Antibody design against an NfeD-like C-terminal domain

An aspartate at the head of three consecutive acidic residues is the most distinctive feature of this site. It lies in a loop of the target, an NfeD-like C-terminal domain-containing protein from a Chloroflexota bacterium, and the binder is an antibody Fv. All structures and effects on binding described here are computed estimates that no experiment has checked.

Target: MLRQAESSESFSLQDMVGSTGRVSVAIPANKFGTVMISFAGASHNMTATADDEIAAGKQVKVVSVAGTNLVVTPTSVATNEGARSDA

Starting design: VH: QVHLVQSGSELKKPGASVKVSCKASGYILDWSTFKWVRQAPGQGLEWMGWILRVIGERAYAQGFTGRFVFSLDTSVDTAFLEISSLKTEDTGIYYCATRDPSGDPGYFNFSGDRIVWGRGTLVTVSS VL: QSVLTQPPSASGTPGQSVNISCSGSSSNIGLYSVYWYQQLPGTAPKLLIYRNDERPSGVPDRFSGSKSDTSASLAISGLRSEDEADYYCATKDDDSEIWLFGGGTKLTVL

Computed backbone of the complex, before any changes:
């Protein structure tokens, strides 16, 4: 086991929760596609699923991890805040 | 098996508020959404939007971005729809819906994919 | 706003077949899977078809779905009196990331 790489500086898939990216292969509802996620200064091509279908090219956020796969949701959805100002 | 139990009928006056509940029993995935649908008397179905169980992220269809608020209490697996400043045109049946993962804990096995619905909550807004 | 258009009514006699159409656009049916819902009088909607042509467990194979370009169709063969209901198509809208329902089709079995 590479102790230095795995014990002190490695990151789990769970650490990717909250990261953003873009769908590269469309995600059917509760089936698999792929996403390109920006995390720790690098791009990661990951298998992903979602509760609803997400087309290729859509921006997404990682909301959970399911086994070795990411769970994502679109980041471009409308919110109830309507007139929310940017901070 | 997933079952959704919705709160009972509501009779309200214009300007009041109402909070409809949708309690889930059975196994649901952490990343499932609770979806809300309105049906006005004699009319078709309208998607209102959804709330994502795992982090409370919400999306509202156009026309539902003001007085309509989705919320969750994950301690009792209950989704809520609040409607403020009620208008007579808010009269209708309000349904919740969610995914039943067919009892297989493997979220990678999507055979038998199902959407289950609550029985609906009639909200009547009348002077 | 994107719209899914269905005929307001359809009819047939027991044992016949009927098709219910759903017309949309490249931003909805042309891009996303189509779902069909059955609503019996006085009840909540029930999922009948998902992913264009797949049936949930418990839905008889006389119900079938299809999709071509920006249109979808629900076919019901061997009509029975219990099929008398409202039928709705649904799909995702690309612009809003929210689902749409068609206006619904009232099926009468004569």
């Amino acid at each position: 086991m590479l102790r230095q790489a795995e014990s002190s500086e490695s990151f789990s898939l769970q650490d990717m929760v909250g990261s953003t990216g873009r769908v590269s292969v469309a995600i059917p509802a509760n089936k698999f596609g792929t996403v390109m996620i920006s995390f720790a200064g690098a791009s990661h091509n990951m298998t992903a699923t979602a509760d609803d279908e997400i087309a290729a090219g859509k921006q997404v956020k990682v909301v959970s991890v399911a086994g070795t796969n990411l769970v994502v949701t679109p980041t471009s959805v409308a919110t109830n805040e309507g007139a929310r100002s940017d901070a | 098996q997933v079952h959704l139990v919705q709160s009972g009928s509501e009779l309200k006056k214009p300007g009041a508020s109402v909070k409809v509940s949708c309690k889930a029993s059975g196994y649901i995935l952490d990343w499932s959404t609770f979806k809300w649908v309105r049906q006005a008397p004699g009319q078709g179905l309208e998607w209102m939007g959804w709330i994502l169980r795992v982090i409370g992220e919400r999306a509202y269809a156009q026309g539902f971005t003001g007085r309509f608020v989705f919320s969750l209490d994950t301690s009792v697996d209950t989704a809520f729809l609040e409607i403020s400043s009620l208008k007579t045109e808010d009269t209708g049946i309000y349904y919740c819906a969610t995914r039943d993962p067919s009892g297989d804990p493997g979220y990678f096995n999507f055979s038998g994919d199902r959407i289950v619905w609550g029985r609906g909550t009639l909200v009547t807004v009348s002077s | 706003q994107s719209v899914l258009t269905q005929p307001p009514s359809a009819s047939g006699t027991p044992g016949q077949s009927v098709n219910i159409s759903c017309s949309g656009s490249s931003s909805n049916i042309g891009l996303y899977s189509v779902y069909w819902y059955q609503q019996l009088p006085g009840t909540a909607p029930k999922l009948l078809i998902y992913r264009n042509d797949e049936r949930p467990s418990g839905v008889p194979d006389r119900f079938s779905g299809s999709k071509s370009d920006t249109s979808a169709s629900l076919a019901i063969s061997g009509l029975r009196s219990e099929d008398e209901a409202d039928y709705y198509c649904a799909t995702k809208d690309d612009d809003s990331e929210i689902w749409l329902f068609g206006g619904g089709t009232k099926l009468t079995v004569l």

Binder residues are marked HC for the heavy chain or LC for the light chain, and unmarked residues belong to the target. Numbering is sequential along each chain and follows no antibody scheme.

The acidic loop comprises Asp51, Asp52 and Glu53. The site also takes in a loop running from Ala29 to Phe32, strands bearing Lys58, Lys61, Val63, Ala66, Val71 and Thr73, and a tail around Val77. Each candidate is built on the working design, meaning the best so far, and is compared with it.

1. The substitutions are HC Lys35 to Asn in CDR-H1 and HC Phe110 to Glu in CDR-H3. The lysine forms salt bridges with Asp51 and Asp52, and the phenylalanine rests against Asn30, Lys31 and Phe32. The modelled interface deteriorates, and the starting design stays. The pose shifts, and although HC Glu110 pairs with Lys31, HC Asn35 finds no lasting partner. Removing a positive charge from beside the aspartates is a plausible cause, though the two changes are not separated.

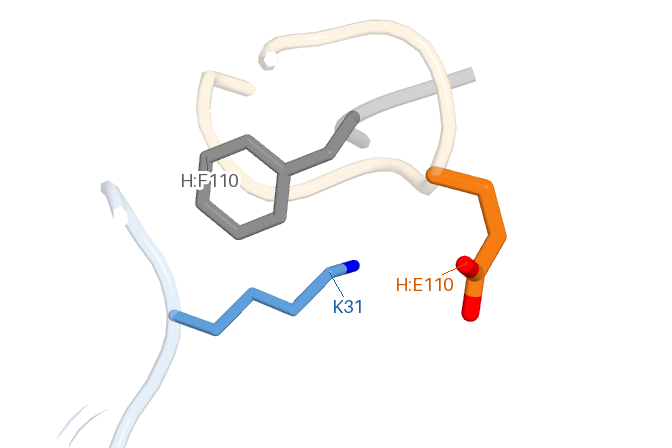
HC Phe110 to Glu near Lys31, with the old binder laid onto the new pose, the old side chain in gray, the new one in orange and target residues in blue. Throughout, dashed lines are the polar contacts of just the one model drawn; the discussion ignores those that don't recur across predictions.

2. In CDR-H3, HC Tyr107 to Asn is combined with HC Phe110 to Pro. The tyrosine lies against Ala66, and the phenylalanine against Asn30, Lys31 and Phe32. The modelled interface holds about level, so neither is kept. HC Asn107 makes no stable contact and HC Pro110 only grazes Lys31. Both rings appear dispensable, which points suspicion in candidate 1 toward the lost lysine.

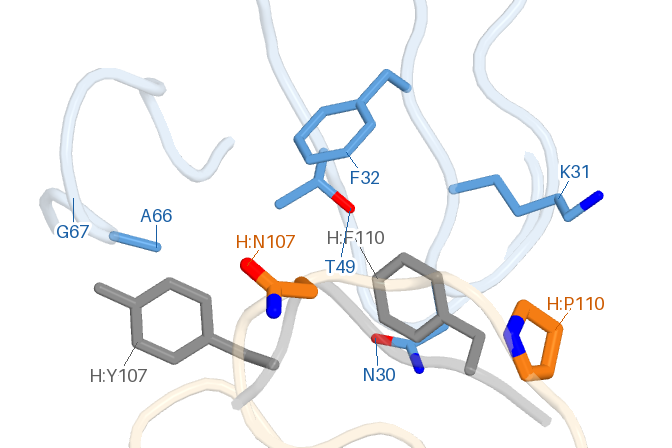
HC Tyr107 to Asn and HC Phe110 to Pro, with Asn30, Lys31, Phe32 and Ala66 among the residues drawn.

3. Next come HC Leu29 to Arg in CDR-H1 and HC Phe108 to Leu in CDR-H3. The old leucine just brushes Asn30, while the phenylalanine packs against Phe32, Ala66 and Asn69. Here the modelled interface improves, and both substitutions enter the working design. HC Arg29 hydrogen-bonds to Asn30, and HC Leu108 retains packing only on Phe32. A long hydrogen-bond donor may suit the polar Asn30 better than leucine does, but either substitution could account for the gain.

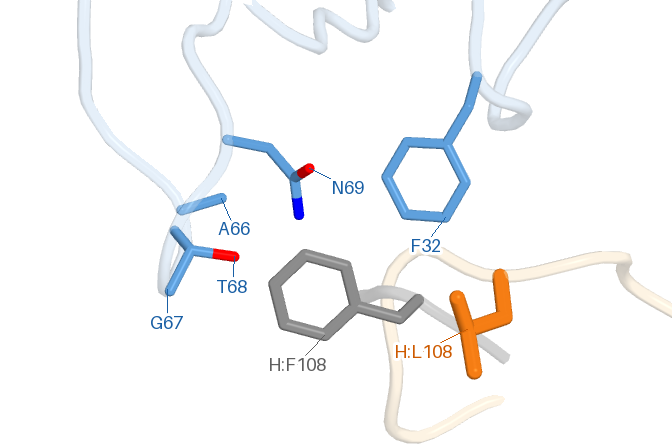
HC Phe108 to Leu, shown with Phe32, Ala66, Gly67, Thr68 and Asn69.

4. This candidate pairs HC Thr33 to Glu in CDR-H1 with LC Lys92 to Phe in CDR-L3. The threonine sits against Asp51 and hydrogen-bonds to it through both backbone and side chain, and the lysine bonds to the backbone of Glu53. The modelled interface deteriorates sharply, and the pair is discarded. HC Glu33 brings negative charge close to Asp51 and Asp52, and LC Phe92 has no consistent contact. The pose moves, and polar links from CDR-L3 to Lys58 break. Repulsion between carboxylates is a likely reason, although the phenylalanine may contribute.

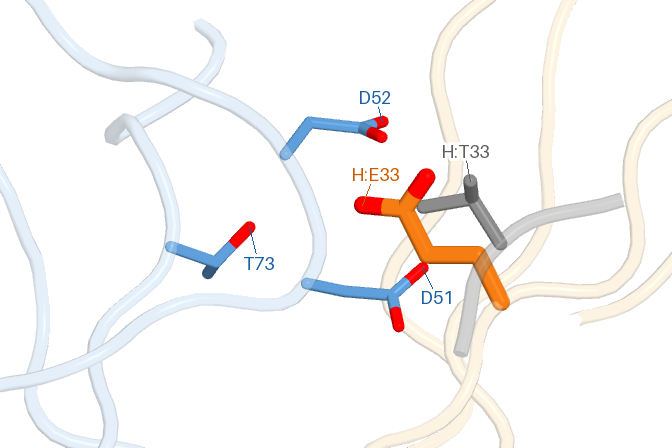
HC Thr33 to Glu, shown with Asp51, Asp52 and Thr73.

5. LC Glu97 to Asn alters a CDR-L3 residue that forms a salt bridge with Lys58 and packs against Lys58, Pro74 and Val77. Little changes in the modelled interface, and the glutamate stays. The asparagine only skims Lys58 and Pro74. The lost bridge may be cheap because water competes for such ion pairs, or because LC Asp94 also pairs with Lys58.

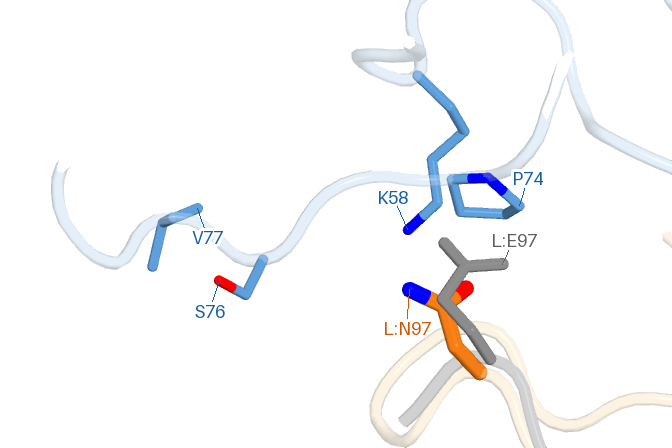
LC Glu97 to Asn, shown with Lys58, Pro74, Ser76 and Val77.

6. CDR-H2 receives HC Leu52 to Val and HC Arg58 to Leu. The original leucine packs against Val63 and Thr73, and the arginine lightly touches Val77, Ala78 and Thr79. With this pair the modelled interface deteriorates, so the working design stands. HC Val52 reaches Thr73 but not Val63, and HC Leu58 has no settled contact. In the shifted pose, HC Val54 also leaves Val63. Valine is probably too short to cover this hydrophobic spot, though the loss of the arginine cannot be excluded as a cause.

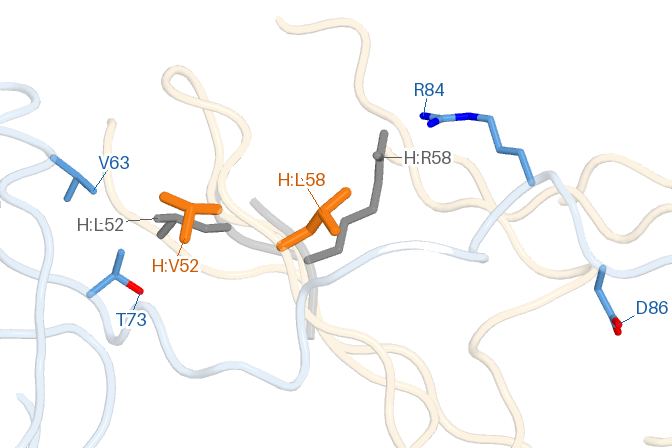
HC Leu52 to Val and HC Arg58 to Leu, shown with Val63, Thr73, Arg84 and Asp86.

7. HC Phe110 to Tyr adds a hydroxyl to a ring that, in the working design, packs only against Asn30. The modelled interface is much the same, and phenylalanine is retained. Tyrosine reaches Phe32 as well as Asn30. Since neither proline nor tyrosine makes a clear difference, this position seems to contribute little.

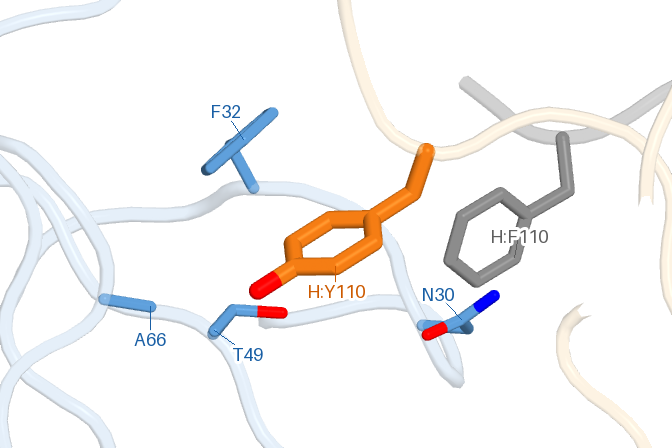
HC Phe110 to Tyr with Asn30, Phe32, Thr49 and Ala66, the old binder laid onto the new pose.

8. LC Lys92 to Ile replaces the lysine that hydrogen-bonds to the backbone of Glu53. The modelled interface improves, and isoleucine joins the working design. It packs against Glu53, while LC Glu97 gains a hydrogen bond to Ser76. Because the substitution is made alone, the credit is its own. A compact, branched side chain may fit against the nonpolar part of the glutamate without the cost of stripping water from a charge. Hydrophobicity alone may not suffice, since phenylalanine found no such packing in candidate 4.

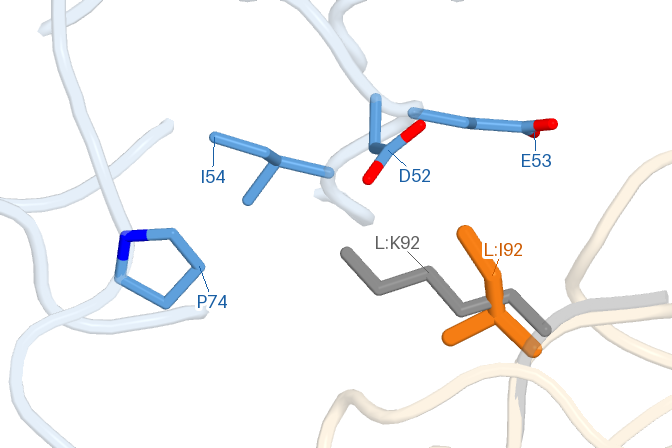
LC Lys92 to Ile, shown with Asp52, Glu53, Ile54 and Pro74.

9. HC Ser102 to Gly in CDR-H3 accompanies a second use of LC Glu97 to Asn. The serine has no regular target contact, whereas the glutamate engages Lys58, Pro74, Ser76 and Val77. No clear change appears in the modelled interface, and neither is adopted. The glycine remains out of contact, and LC Asn97 hydrogen-bonds to Lys58 and packs on Pro74. HC Arg99 gains a salt bridge with Asp52. Again, LC position 97 seems not to need a charge.

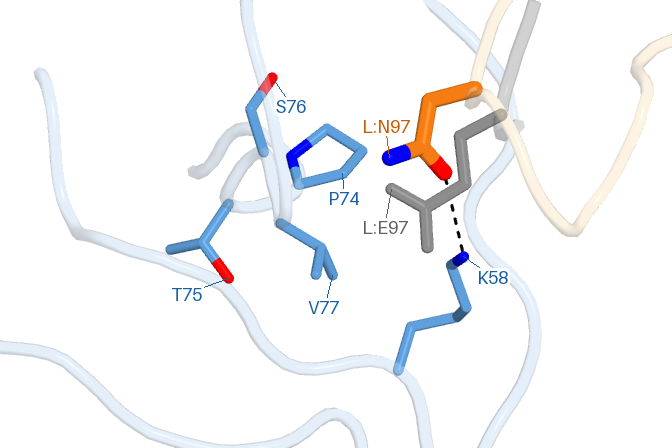
LC Glu97 to Asn, shown with Lys58, Pro74, Thr75, Ser76 and Val77.

10. The changes are HC Ser32 to Thr in CDR-H1 and LC Tyr35 to Phe in CDR-L1. The serine grazes Asp51, and the tyrosine grazes Ala29. The modelled interface neither improves nor deteriorates appreciably, leaving the working design as it is. The pose shifts, with HC Thr32 still at the fringe of Asp51 and LC Phe35 lacking a stable contact. Conservative changes to such marginal contacts probably have little to gain or lose.

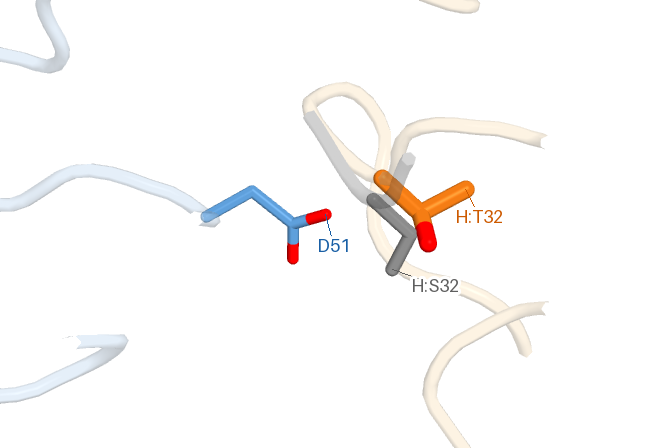
HC Ser32 to Thr, shown with Asp51.

11. HC Asn109 to Phe in CDR-H3 is tried with LC Leu31 to Glu in CDR-L1. The old residues make only glancing contact, with Asn30 and Glu53 respectively. The modelled interface stays about even, and the pair is set aside. HC Phe109 packs against Phe32 and LC Glu31 against Ala55. These added contacts do not explain the flat result.

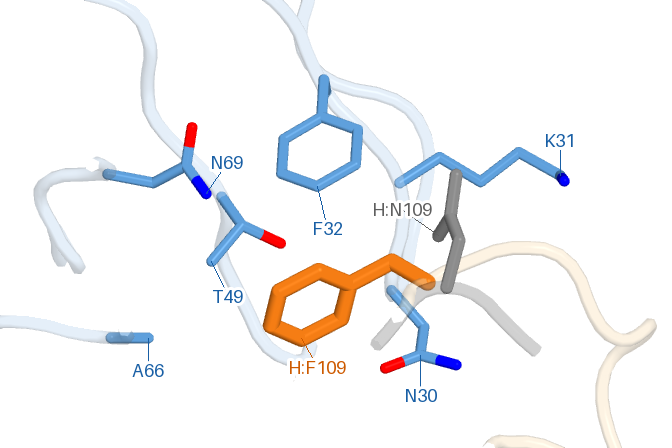
HC Asn109 to Phe, with Asn30, Lys31, Phe32 and Ala66 among the residues drawn.

12. HC Asp104 to Asn removes the charge from a CDR-H3 residue that brushes Asn30. This leaves the modelled interface essentially unchanged, and the aspartate stays. The asparagine makes no persistent contact, suggesting that the charge here does little for the interface.

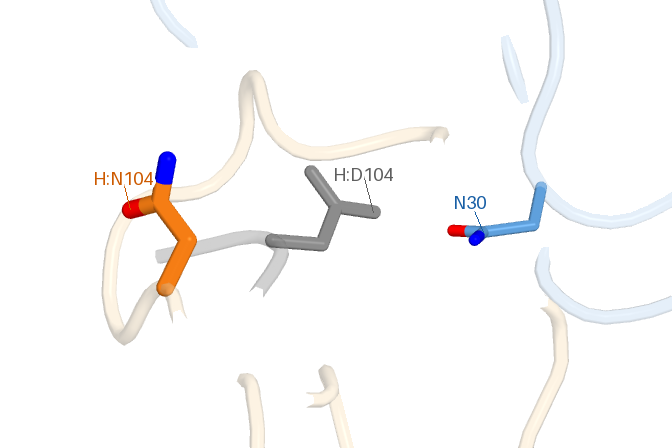
HC Asp104 to Asn, shown with Asn30.

13. HC Trp50 to Phe shrinks a CDR-H2 ring that lies against Val77. The resulting modelled interface is comparable, so tryptophan remains. Phenylalanine no longer keeps contact with Val77. That packing may be worth little because the tail of the target is likely to be mobile.

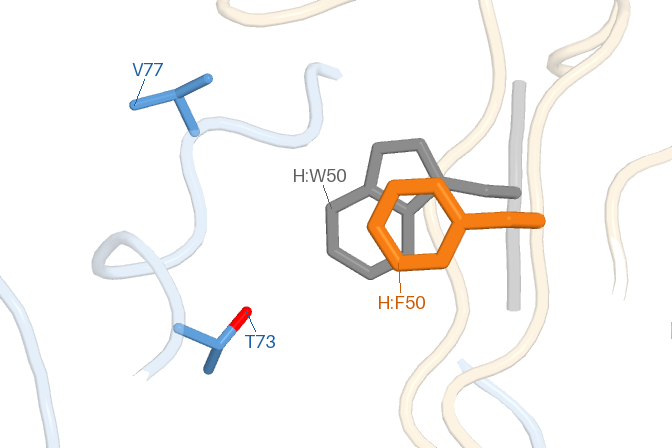
HC Trp50 to Phe, shown with Thr73 and Val77.

14. HC Asp113 to Glu in CDR-H3 comes with LC Ile98 to Lys in CDR-L3. The aspartate lightly touches Ala29, and the isoleucine does the same to Val77. On balance the modelled interface is unmoved, and neither is carried forward. HC Glu113 skims Asn30, and LC Lys98 finds no steady partner. LC Asp94 loses its backbone hydrogen bond to Lys58, and LC Glu97 its packing on Lys58 and Pro74, so these contacts appear expendable.

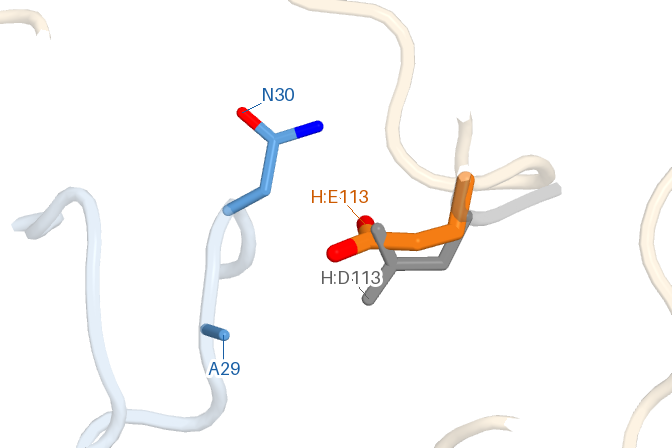
HC Asp113 to Glu, shown with Ala29 and Asn30.

15. This candidate carries HC Ile55 to Trp in CDR-H2 and HC Tyr107 to Gly. By now the isoleucine only grazes Lys61 and Val63, and the tyrosine has no lasting contact. The modelled interface holds steady, as does the working design. HC Trp55 spreads over Val17, Gly18 and Val63 and hydrogen-bonds to the Val63 backbone, while the glycine stays clear of the target. A more flexible CDR-H3 might offset the extra contact, but the pair cannot establish that.

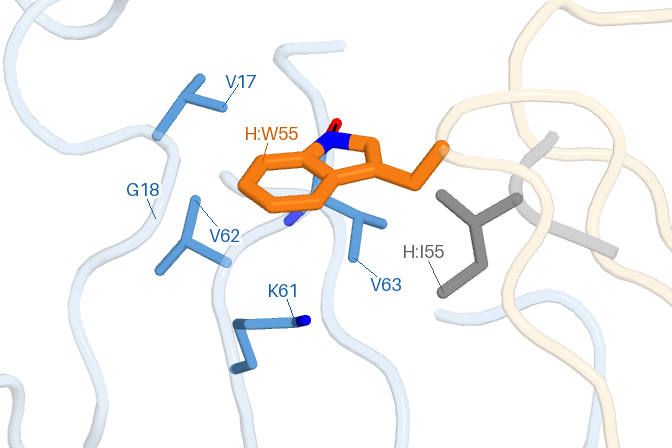
HC Ile55 to Trp, shown with Val17, Gly18, Lys61, Val62 and Val63.

16. HC Asp104 to Glu is combined with LC Ile92 to Arg. The aspartate sits at the edge of Asn30, and the isoleucine packs against Glu53. A large deterioration of the modelled interface follows, and both are dropped. HC Glu104 has no stable contact, while LC Arg92 bonds to the Glu53 backbone as lysine once did. The pose shifts, and CDR-L3 loses contacts with Lys58 and Pro74, though the same losses were tolerated in candidate 14. Arginine is the likelier cause, since HC position 104 accepted asparagine and isoleucine outperformed another long cation at LC position 92, but it is not tested alone.

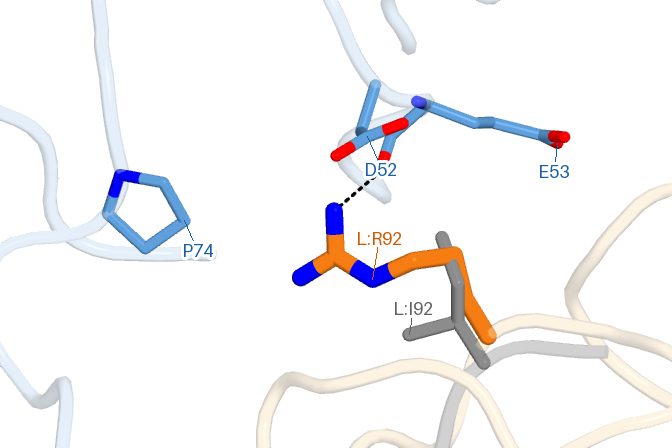
LC Ile92 to Arg, shown with Asp52, Glu53 and Pro74.

17. LC Ser96 to Thr adds a methyl group to a CDR-L3 residue that just reaches Val77. The modelled interface shows no real change, and serine is kept. Threonine touches Val77 just as lightly, probably too far out for the methyl to matter.

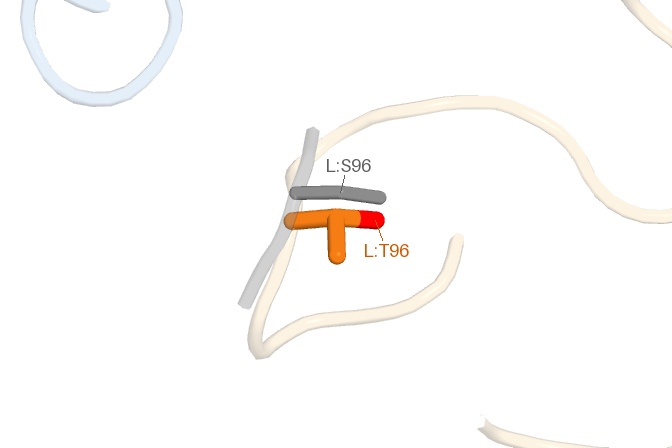
LC Ser96 to Thr, with no target residue close enough to be drawn.

The best design overall is candidate 8, which carries HC Leu29 to Arg, HC Phe108 to Leu and LC Lys92 to Ile. Its modelled interface improves on the starting one and is predicted with moderate confidence.

Final design: VH: QVHLVQSGSELKKPGASVKVSCKASGYIRDWSTFKWVRQAPGQGLEWMGWILRVIGERAYAQGFTGRFVFSLDTSVDTAFLEISSLKTEDTGIYYCATRDPSGDPGYLNFSGDRIVWGRGTLVTVSS VL: QSVLTQPPSASGTPGQSVNISCSGSSSNIGLYSVYWYQQLPGTAPKLLIYRNDERPSGVPDRFSGSKSDTSASLAISGLRSEDEADYYCATIDDDSEIWLFGGGTKLTVL

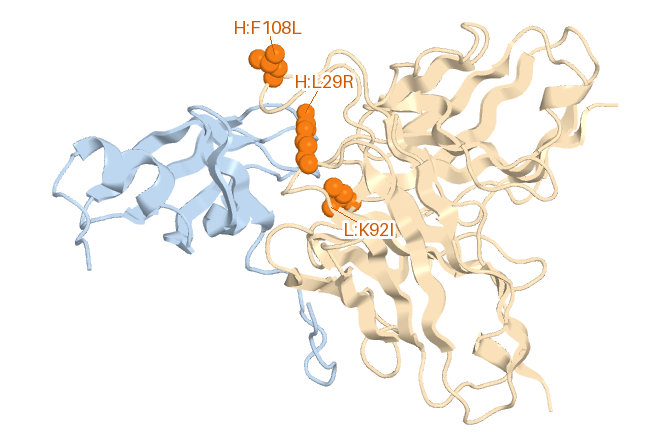
The whole final complex, with the target in pale blue, the binder in pale orange and side chains that differ from the start as orange spheres.

The predictions favor a binder centred on the acidic loop. Asp51 and Asp52 are met by the positive charge of HC Lys35, and Asp51 also by HC Arg99 and the small, hydrogen-bonding HC Thr33. At Glu53, the favored residue at LC position 92 is a compact isoleucine, alongside packing from LC Tyr32 and hydrogen bonds from LC Ser33. This is the only gain traced to a single substitution.

On the strands, the models favor hydrophobic side chains long enough to cover the surface: HC Leu52 and HC Val54 at Val63, and the unvaried HC Trp31 at Ala66 and Val71. HC Arg29, bonding to Asn30, is favored jointly with HC Leu108. The aromatic rings at HC positions 50, 107 and 110 and the charge at LC position 97 appear optional.

The changes to avoid, each inferred from a paired substitution, are an acid at HC position 33, loss of the charge at HC position 35, a shorter side chain at HC position 52, and arginine or perhaps a bulky ring at LC position 92.